# Shaping a nanobody against a RelE/ParE family toxin

A tyrosine on one of the target's helices is the landmark of this site, offering both an aromatic ring and a hydroxyl group. The target is a type II toxin-antitoxin system RelE/ParE family toxin from Varibaculum, and the binder is a nanobody (VHH). Every structure here is predicted, and every verdict on binding is computed from those structures rather than measured.

Target sequence: MLIRFSSTKLQKSCSTQANRKRAYGSQIANSLRLRLAELQYAENMNNLLQGTGKWERLTGNFASHWSARLSGNWRLIVRPGNTTRQIEVVVEVVDIRDYH

Starting nanobody: QLQLQESGPGLVKPSETLSLTCTVSGGSVSIGRYGWGWIRQPPGKGLEWIGHIFVSGLQFYNPSLENRVTISVDTSKNQFSLKLSSVTAADTAVYYCARVVYAGAFLGEVSFDYRGQGTLVTVSS

Predicted complex (target, then binder):
């Protein structure tokens, strides 16, 4: 899918393995690299449910969002974006956060 | 039909930066599902993946080269580039630009469907 980021800070944090490690530490950076690759190569959101990333659809206030596990507590939060002018399926990276 | 063409100096001095450009025609670097990357083949050796970039800004590099490599995309020129810093004789190789269609769980599991003709870059005094 075409990946977009909700902020330039998220885009920079996710861009390279060095930036991923600086932002989140080595363990989360390794998982994040794999989850970002899954987003990149998936044809649509439903493809993510068939992967090893433990992608799940959220409920409640985040019902339009999906998450993947990065560690015991940390999650990658994404949502479907608007289709591009070239009819590409878009996913937006919304947040990378600690869930207590 | 998609075509990729490498351009840049064929001779680079040790400790300097190797710089190559790939010009894409018959397709667009802006298509988000494709990676745009570089591979090389040192004399008498197999292909070595260098790295690739997506228009989203996501970048994936061979860990052995990561500290010396920068790949960038210029959507306005329909081009992408390689910079490899602090070169030595070990960096002498045929360099190919490529379109990446798959990368597996391991960084060495990269598949590409189009590749340029290659350009020899020699590192010598």
């Amino acid at each position: 899918m075409l990946i977009r980021f909700s902020s330039t800070k998220l885009q920079k944090s996710c861009s390279t393995q060095a930036n991923r490690k600086r932002a989140y530490g080595s363990q989360i950076a390794n998982s994040l690299r794999l989850r970002l690759a899954e987003l990149q190569y998936a044809e649509n959101m439903n493809n993510l449910l068939q992967g090893t990333g433990k992608w799940e659809r959220l409920t409640g206030n985040f019902a339009s969002h999906w998450s993947a596990r990065l560690s015991g507590n940390w999650r990658l939060i994404v949502r479907p974006g608007n289709t591009t002018r070239q009819i590409e399926v878009v996913v937006e990276v919304v947040d990378i956060r600690d869930y207590h | 039909q998609l075509q990729l063409q490498e351009s840049g100096p064929g001779l680079v001095k040790p400790s300097e930066t190797l710089s190559l450009t790939c010009t894409v025609s018959g397709g667009s670097v802006s298509i988000g599902r494709y990676g745009w990357g570089w591979i090389r083949q040192p004399p008498g050796k197999g292909l070595e993946w260098i790295g690739h970039i997506f228009v989203s800004g996501l970048q994936f590099y061979n860990p052995s080269l990561e500290n010396r490599v920068t790949i960038s995309v210029d959507t306005s020129k329909n081009q992408f580039s390689l910079k490899l810093s602090s070169v030595t004789a070990a960096d002498t190789a045929v360099y190919y630009c490529a379109r990446v269609v798959y990368a597996g769980a391991f960084l060495g599991e990269v598949s590409f469907d189009y590749r340029g003709q290659g350009t020899l870059v020699t590192v010598s005094s």

Numbering runs sequentially along each chain and follows no antibody scheme. The landmark, target Tyr41, lies against binder Phe54 and Ala103. Binder CDR2 supplies much of the interface, while CDR1 approaches target Gln40 and Glu88. Each round edits the template, meaning the best design so far. Edited residues always belong to the binder.

## Round 1

Arg33→Glu reverses the charge of a CDR1 residue that grazes target Gln40 and Glu88. Predicted affinity falls sharply, and no reliable binding pose emerges. Repulsion from the acidic target Glu88 is a likely cause.

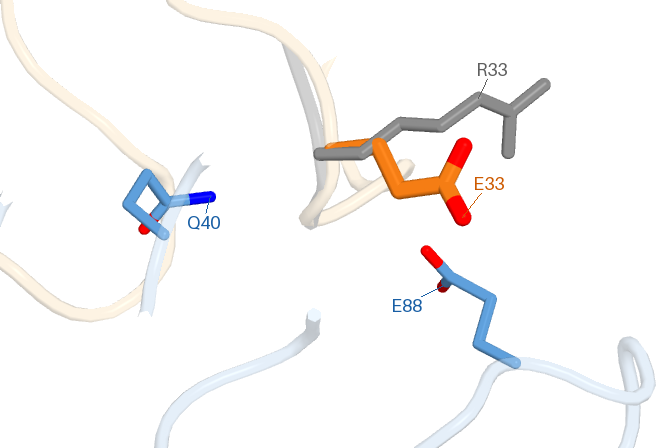
Arg33→Glu laid onto the template's pose near target Gln40 and Glu88, with the old side chain gray, the new one orange and target residues blue. These views use one predicted model apiece and draw its polar contacts as dashes; the description keeps to bonds found in a majority of the models.

## Round 2

Gly32→Glu, Arg33→Lys and Ser56→Gly come together. The Gly32 backbone hydrogen-bonds to target Gln40 and Glu88, which Arg33 grazes; Ser56, in CDR2, rests on target Ile3 and bonds through its backbone to target Gln11.

The variant scores below the template. Glu32 forms a salt bridge with target Arg4, as does Lys33 with target Glu88, but position 56 leaves target Ile3 and binder Phe60 leaves target Arg33. The new charge pairs may not repay the lost packing.

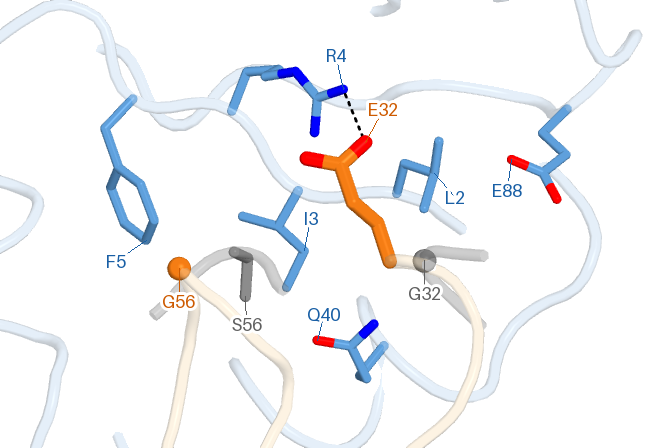
Gly32→Glu and Ser56→Gly, with target Ile3, Arg4, Gln40 and Glu88.

## Round 3

Ser56→Asn places an amide beside target Ile3 and Gln11. Predicted affinity holds about steady, so the template stays. Asn56 hydrogen-bonds to the target Ile3 backbone and binder Glu66 pairs with target Lys21, but binder Gly32 and Leu58 lose target Glu88 and Leu36, respectively. Gains and losses appear to cancel.

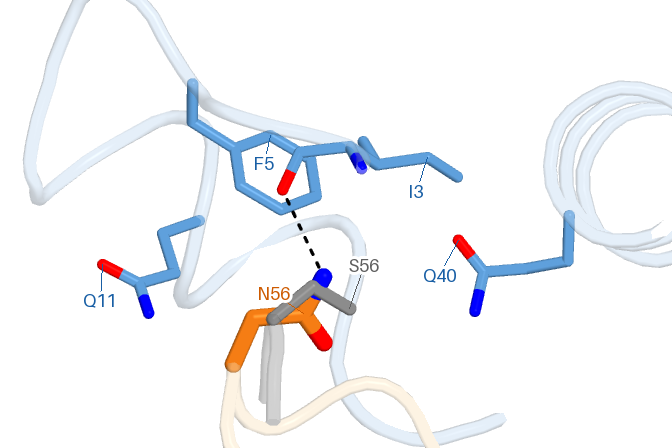
Ser56→Asn, with target Ile3, Phe5, Gln11 and Gln40.

## Round 4

This round combines Ser56→Thr, Leu58→Thr and Val100→Leu. Ser56 meets target Ile3 and Gln11, Leu58 nestles against target Phe5, Cys14 and Leu36, and Val100 skims target Tyr41. The predicted loss is large, with no dependable pose. A short, polar threonine probably suits the hydrophobic patch around position 58 poorly, though that edit is not isolated.

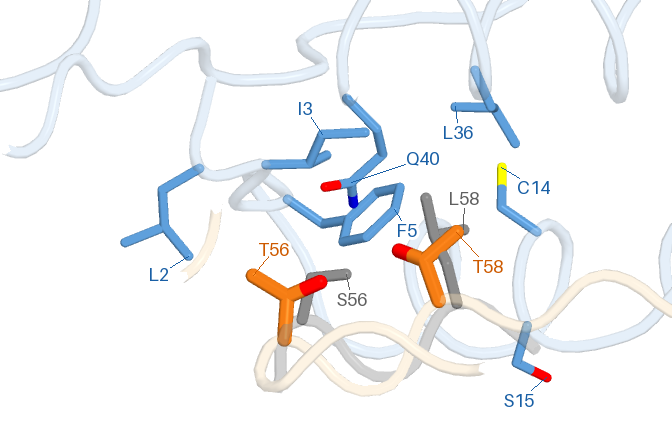
Leu58→Thr and Ser56→Thr, with target Ile3, Phe5, Cys14 and Leu36.

## Round 5

Ser56→Leu alone changes the residue touching target Ile3 and Gln11. It is expected to reduce affinity greatly, and the binder cannot be placed with confidence. Since the similarly sized asparagine is tolerated on this template, leucine's shape or lack of polarity may be the difficulty.

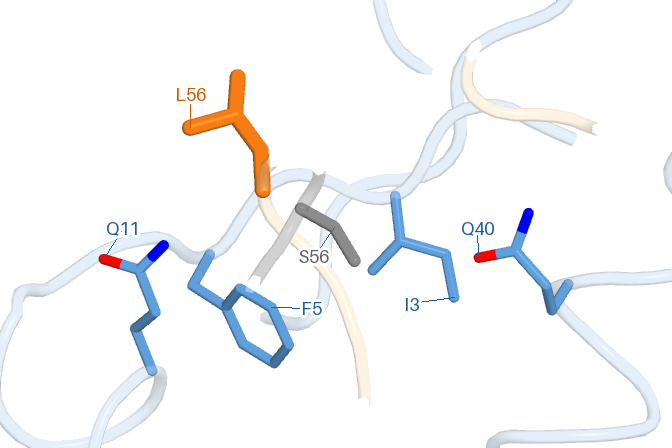
Ser56→Leu laid onto the template's pose near target Ile3, Phe5 and Gln11.

## Round 6

Arg33→His and Gly57→Leu accompany Ser56→Asn. Arg33 brushes target Gln40 and Glu88, Gly57 brushes target Gln11 and Ser15, and Ser56 meets target Ile3 and Gln11. The design scores about level with the template and is not kept. His33 hydrogen-bonds to target Glu88, Leu57 only skims target Ser15, and the rest largely repeats round 3, suggesting a similar trade.

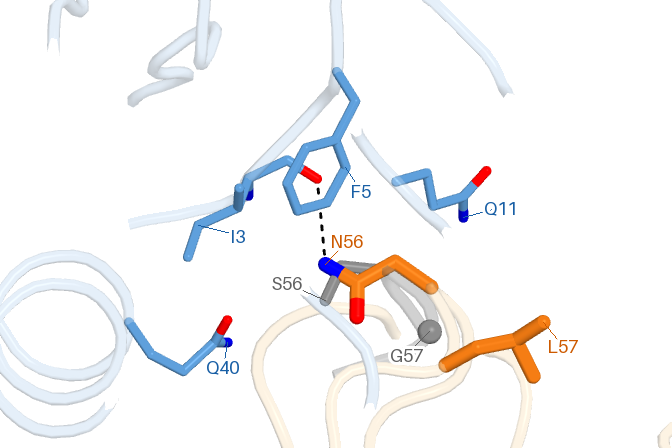
Ser56→Asn and Gly57→Leu, with target Ile3, Phe5 and Gln11.

## Round 7

The edits are Ile31→Tyr, Gln59→Asp and Ala103→Val. Ile31 grazes target Gln86 and Glu88, and Ala103 lies on target Tyr41. Gln59 rests on target Thr16, its backbone bonding to target Ser15 and Arg20.

Predicted affinity falls steeply, leaving no trustworthy pose. Aspartate may disturb the CDR2 contacts, or valine may crowd the target tyrosine; the effects cannot be separated.

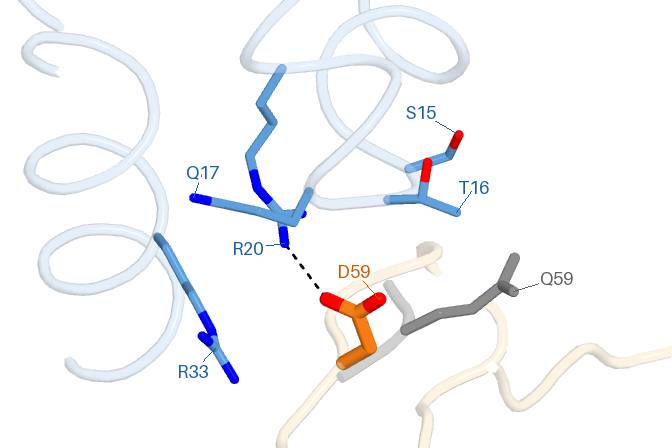
Gln59→Asp, with target Ser15, Thr16 and Arg20.

## Round 8

Val100→Asn makes a CDR3 residue polar where it only skims target Tyr41. The result is a large predicted gain, and this becomes the template.

Asn100 both hydrogen-bonds to target Tyr41 and packs against it. Binder Phe106 also reaches target Leu34, although binder Gly32 loses its bond to target Glu88. The amide probably gives the tyrosine a polar partner that valine cannot provide, with little added bulk.

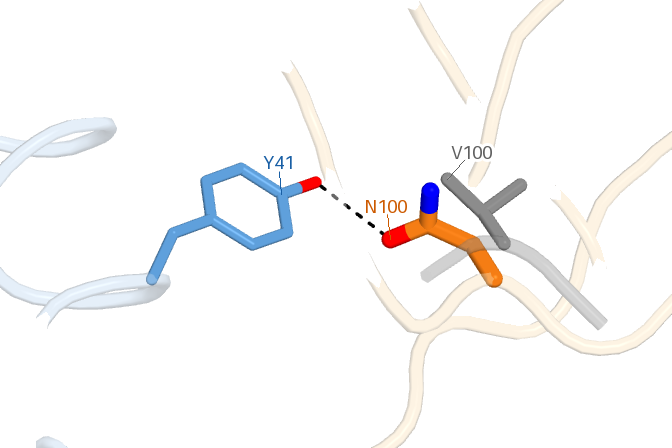
Val100→Asn, with target Tyr41.

## Round 9

Ser56→Asn returns on the Asn100 template, where the serine's backbone bonds to target Gln11. This time it is predicted to diminish binding. That bond survives, so the contacts do not explain the loss. An edit's effect can depend on its background.

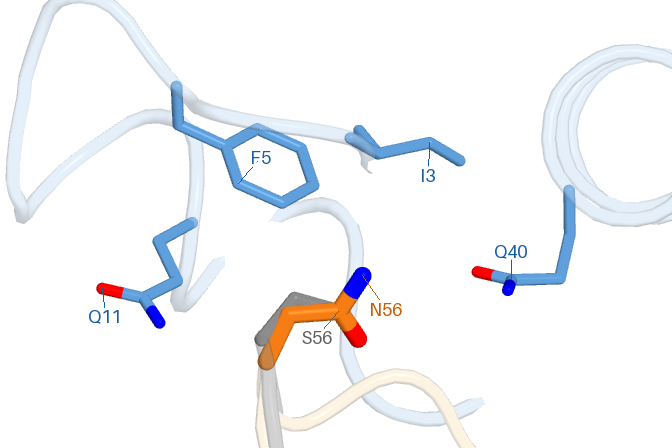
Ser56→Asn, with target Ile3, Phe5, Gln11 and Gln40.

## Round 10

Gly32→Lys adds a long side chain where the backbone bonds to target Gln40. The variant scores far below the template. Lys32 reaches target Leu2, but the backbone bond disappears, and binder Leu58 and Glu66 lose target Leu36 and Gln17, respectively. Glycine probably lets CDR1 sit closer than a long side chain allows.

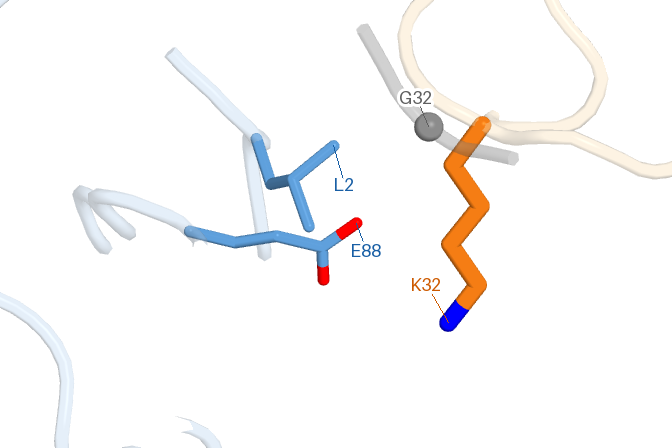
Gly32→Lys, with target Leu2 and Glu88.

## Round 11

Ile31→Tyr, Val55→Leu and Val101→Met come together. Ile31 grazes target Glu88, Val55 has no lasting target contact, and Val101 skims target Tyr41. Predicted affinity rises, and all three edits join the template.

Tyr31 lies against target Glu88 and hydrogen-bonds to it, while Leu55 and Met101 add no direct contact. Binder Arg33 now rests on target Met1 and Leu2, and binder Phe60 on target Leu36. Tyrosine's ring and hydroxyl plausibly help, but the gain belongs to the group.

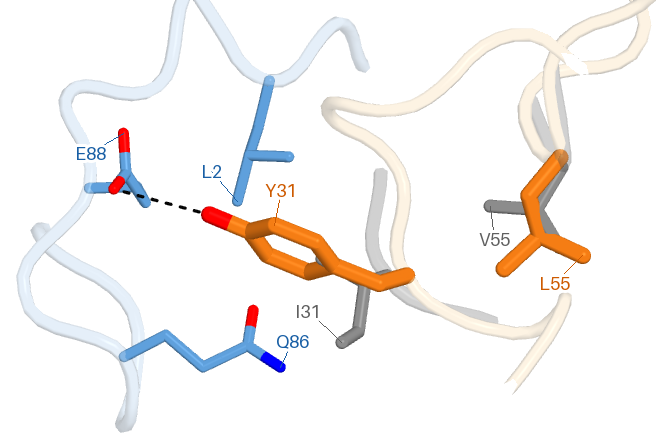
Ile31→Tyr and Val55→Leu, with target Leu2, Gln86 and Glu88.

## Round 12

Tyr102→Phe removes a hydroxyl from a CDR3 residue that brushes target Tyr41. Predicted affinity is essentially unchanged, and the template stays. Phe102 makes the same faint contact, so the hydroxyl seems to contribute little.

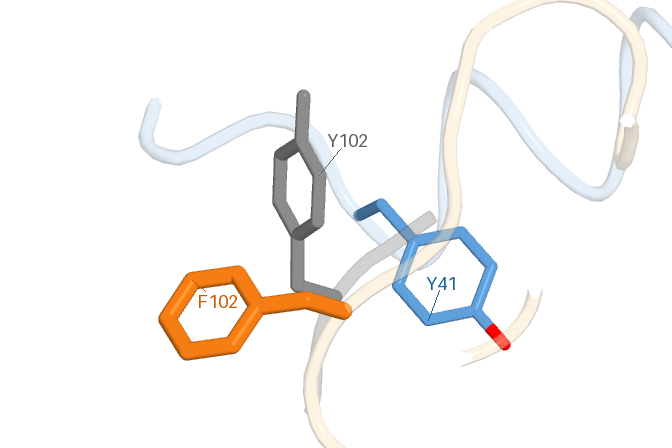
Tyr102→Phe, with target Tyr41.

## Round 13

Tyr31→Asn, Asn100→Ile and Phe106→Tyr alter the partners of target Glu88, Tyr41 and Leu34, respectively. A large predicted loss follows. Asn31 and Tyr106 hold no lasting contact, and Ile100 merely skims target Tyr41, as valine does. This fits a need for hydrogen bonding at position 100, though any of the edits may contribute.

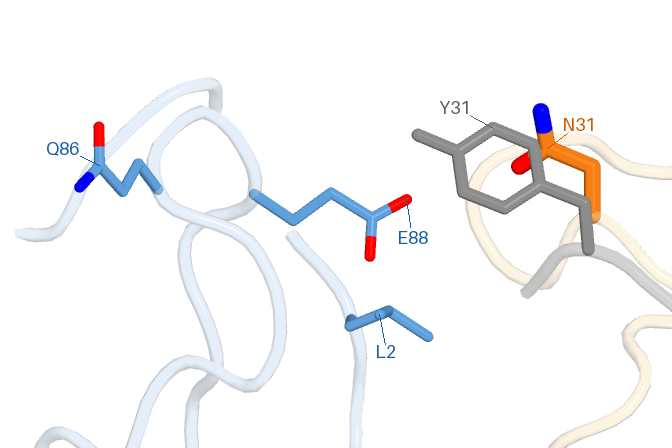
Tyr31→Asn, with target Leu2, Gln86 and Glu88.

## Round 14

This round combines Arg33→Ser, Phe54→Thr and Asn100→Arg. Arg33 lies along target Met1 and Leu2 and forms a salt bridge with target Glu88. Phe54 covers target Gln40 and Tyr41, and Asn100 bonds to the latter.

The set is expected to reduce affinity severely, and no convincing pose remains. Shorter side chains at 33 and 54 may sacrifice packing, while Arg100 may be too long.

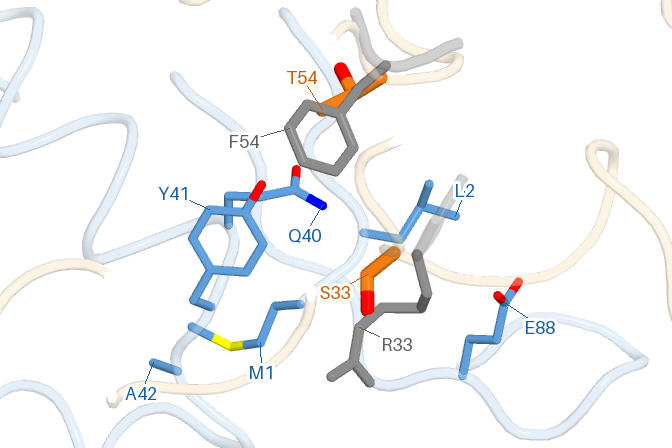
Arg33→Ser and Phe54→Thr, with target Met1, Leu2, Gln40, Tyr41 and Glu88.

## Round 15

Arg33→Ser alone replaces the partner of target Met1, Leu2 and Glu88. Predicted affinity falls sharply. Ser33 hydrogen-bonds to target Glu88, but the salt bridge and packing vanish, and binder Tyr31 and Gly32 lose target Glu88 and Gln40, respectively. Arginine apparently steadies CDR1 here, although round 6 tolerates histidine in another background.

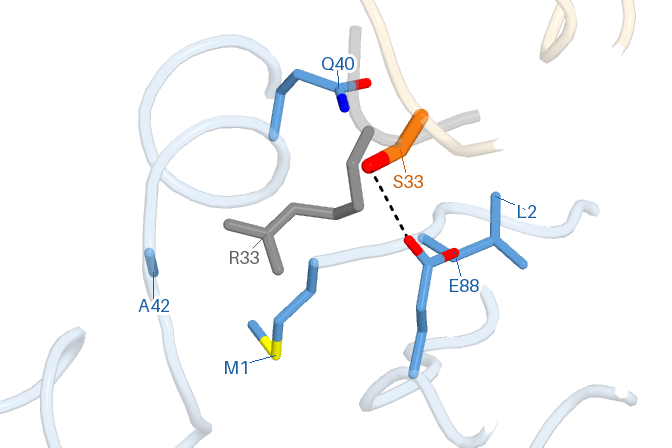
Arg33→Ser, with target Met1, Leu2, Gln40 and Glu88.

## Round 16

The edits are Gly32→Gln, His52→Phe and Phe54→Ser. The Gly32 backbone bonds to target Gln40, His52 hydrogen-bonds to target Tyr41, and Phe54 lies against both. The variant scores far below the template and has no reliable pose. Each edit could weaken the hold on this target helix.

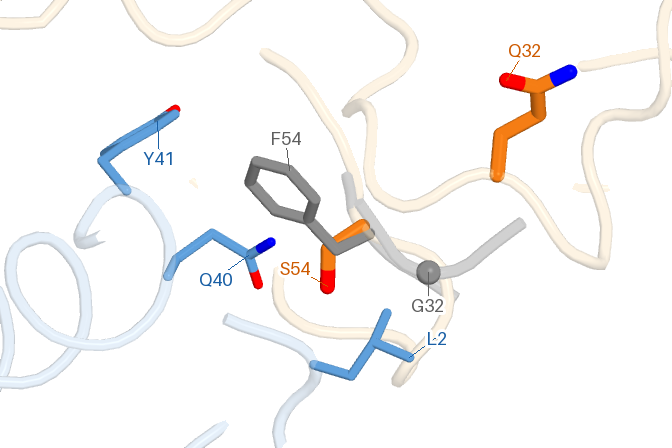
Gly32→Gln and Phe54→Ser laid onto the template's pose near target Leu2, Gln40 and Tyr41.

## Round 17

Phe54→Gln, Phe60→Tyr and Leu107→Tyr add polar groups. Phe54 covers target Gln40 and Tyr41; Phe60 and Leu107 share target Arg33 and Ala37, with Phe60 also reaching target Leu36. The combination is predicted to diminish binding greatly, and its pose is uncertain. This helical face may prefer nonpolar partners, though no edit is tested alone.

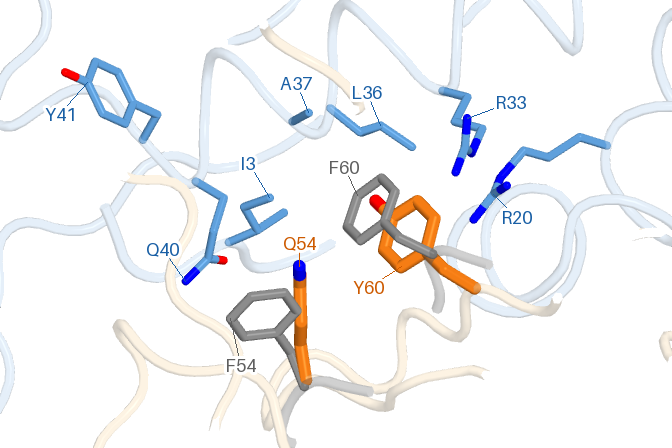
Phe60→Tyr and Phe54→Gln, with target Arg33, Leu36, Ala37, Gln40 and Tyr41.

## Round 18

Tyr31→Asn, Ser56→Ala and Gly57→Lys come together. Tyr31 engages target Glu88, the Ser56 backbone bonds to target Gln11, and Gly57 grazes target Ser15. The predicted loss is large, with no dependable pose. Asn31 may fall short of the target, as in round 13, and the CDR2 edits may alter that loop's shape.

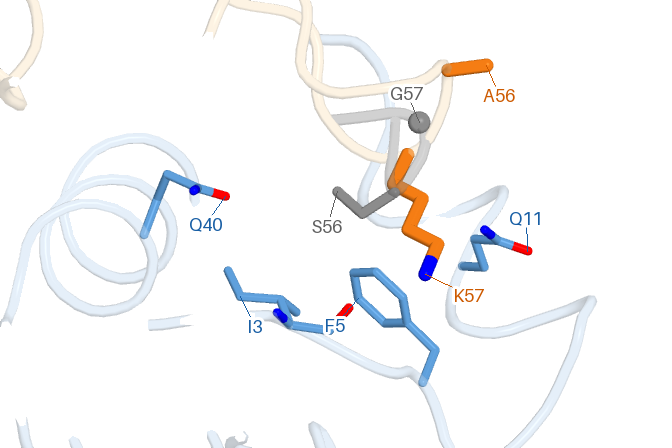
Ser56→Ala and Gly57→Lys laid onto the template's pose near target Ile3, Phe5 and Gln11.

## Round 19

Tyr31→Ile and Met101→Val restore starting residues, alongside Ser56→Asn. Tyr31 engages target Glu88, Met101 skims target Tyr41, and the Ser56 backbone bonds to target Gln11.

Predicted affinity falls steeply. Asn56 adds a hydrogen bond to target Gln40, but binder Gly32 loses its own, Ile31 holds no lasting contact, and binder Arg33 leaves target Met1. A loosened CDR1 may compound the cost of Asn56 seen in round 9.

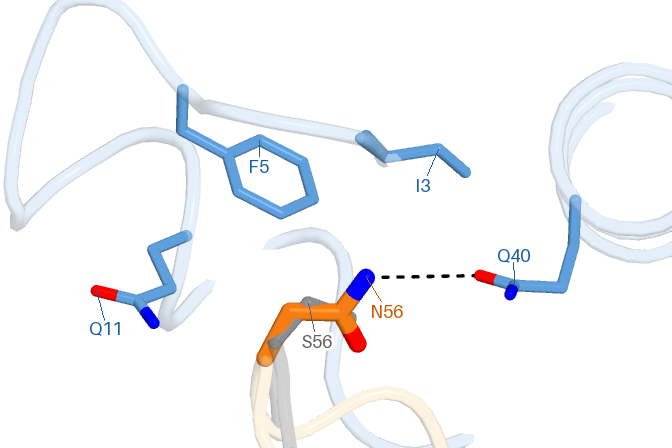
Ser56→Asn, with target Ile3, Phe5, Gln11 and Gln40.

## What this target wants from a binder

The best design is the round 11 template, carrying Ile31→Tyr, Val55→Leu, Val100→Asn and Val101→Met. It scores far above the start, and its interface is confidently predicted.

Final nanobody: QLQLQESGPGLVKPSETLSLTCTVSGGSVSYGRYGWGWIRQPPGKGLEWIGHIFLSGLQFYNPSLENRVTISVDTSKNQFSLKLSSVTAADTAVYYCARNMYAGAFLGEVSFDYRGQGTLVTVSS

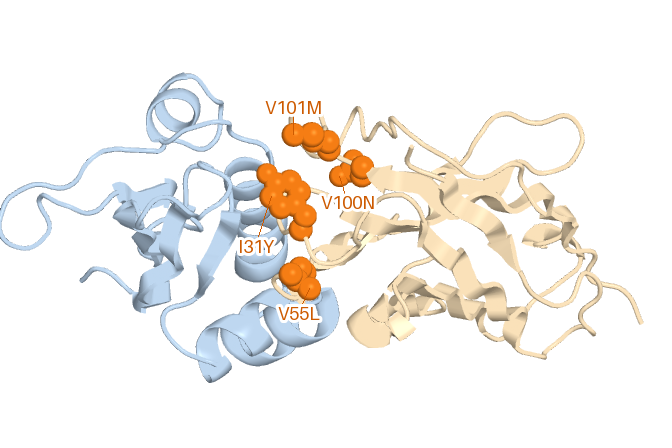
The whole final complex, with the target pale blue, the binder pale orange and side chains that differ from the start as orange spheres.

The predictions favor giving target Tyr41 both hydrogen bonds, from binder Asn100 and His52, and packing, from binder Phe54 and Ala103. The compact amide at position 100 is the best-supported gain. In CDR1, they favor glycine at 32, a long, positive arginine at 33 facing target Glu88 and, less certainly, tyrosine at 31.

The modelled interface also rests on hydrophobic side chains: binder Leu58 against target Phe5, Cys14 and Leu36, and binder Phe60, Phe106 and Leu107 along the target helix from Arg33 to Ala37. Binder Ser56 and Gln59 contribute backbone hydrogen bonds, with the small, polar serine the safest choice at 56.

The predictions disfavor lysine at binder position 32, glutamate or serine at 33, and leucine at 56, as well as asparagine there once Asn100 is present. They also caution against polar replacements for binder Phe54 or Leu58, although that evidence comes only from combined edits.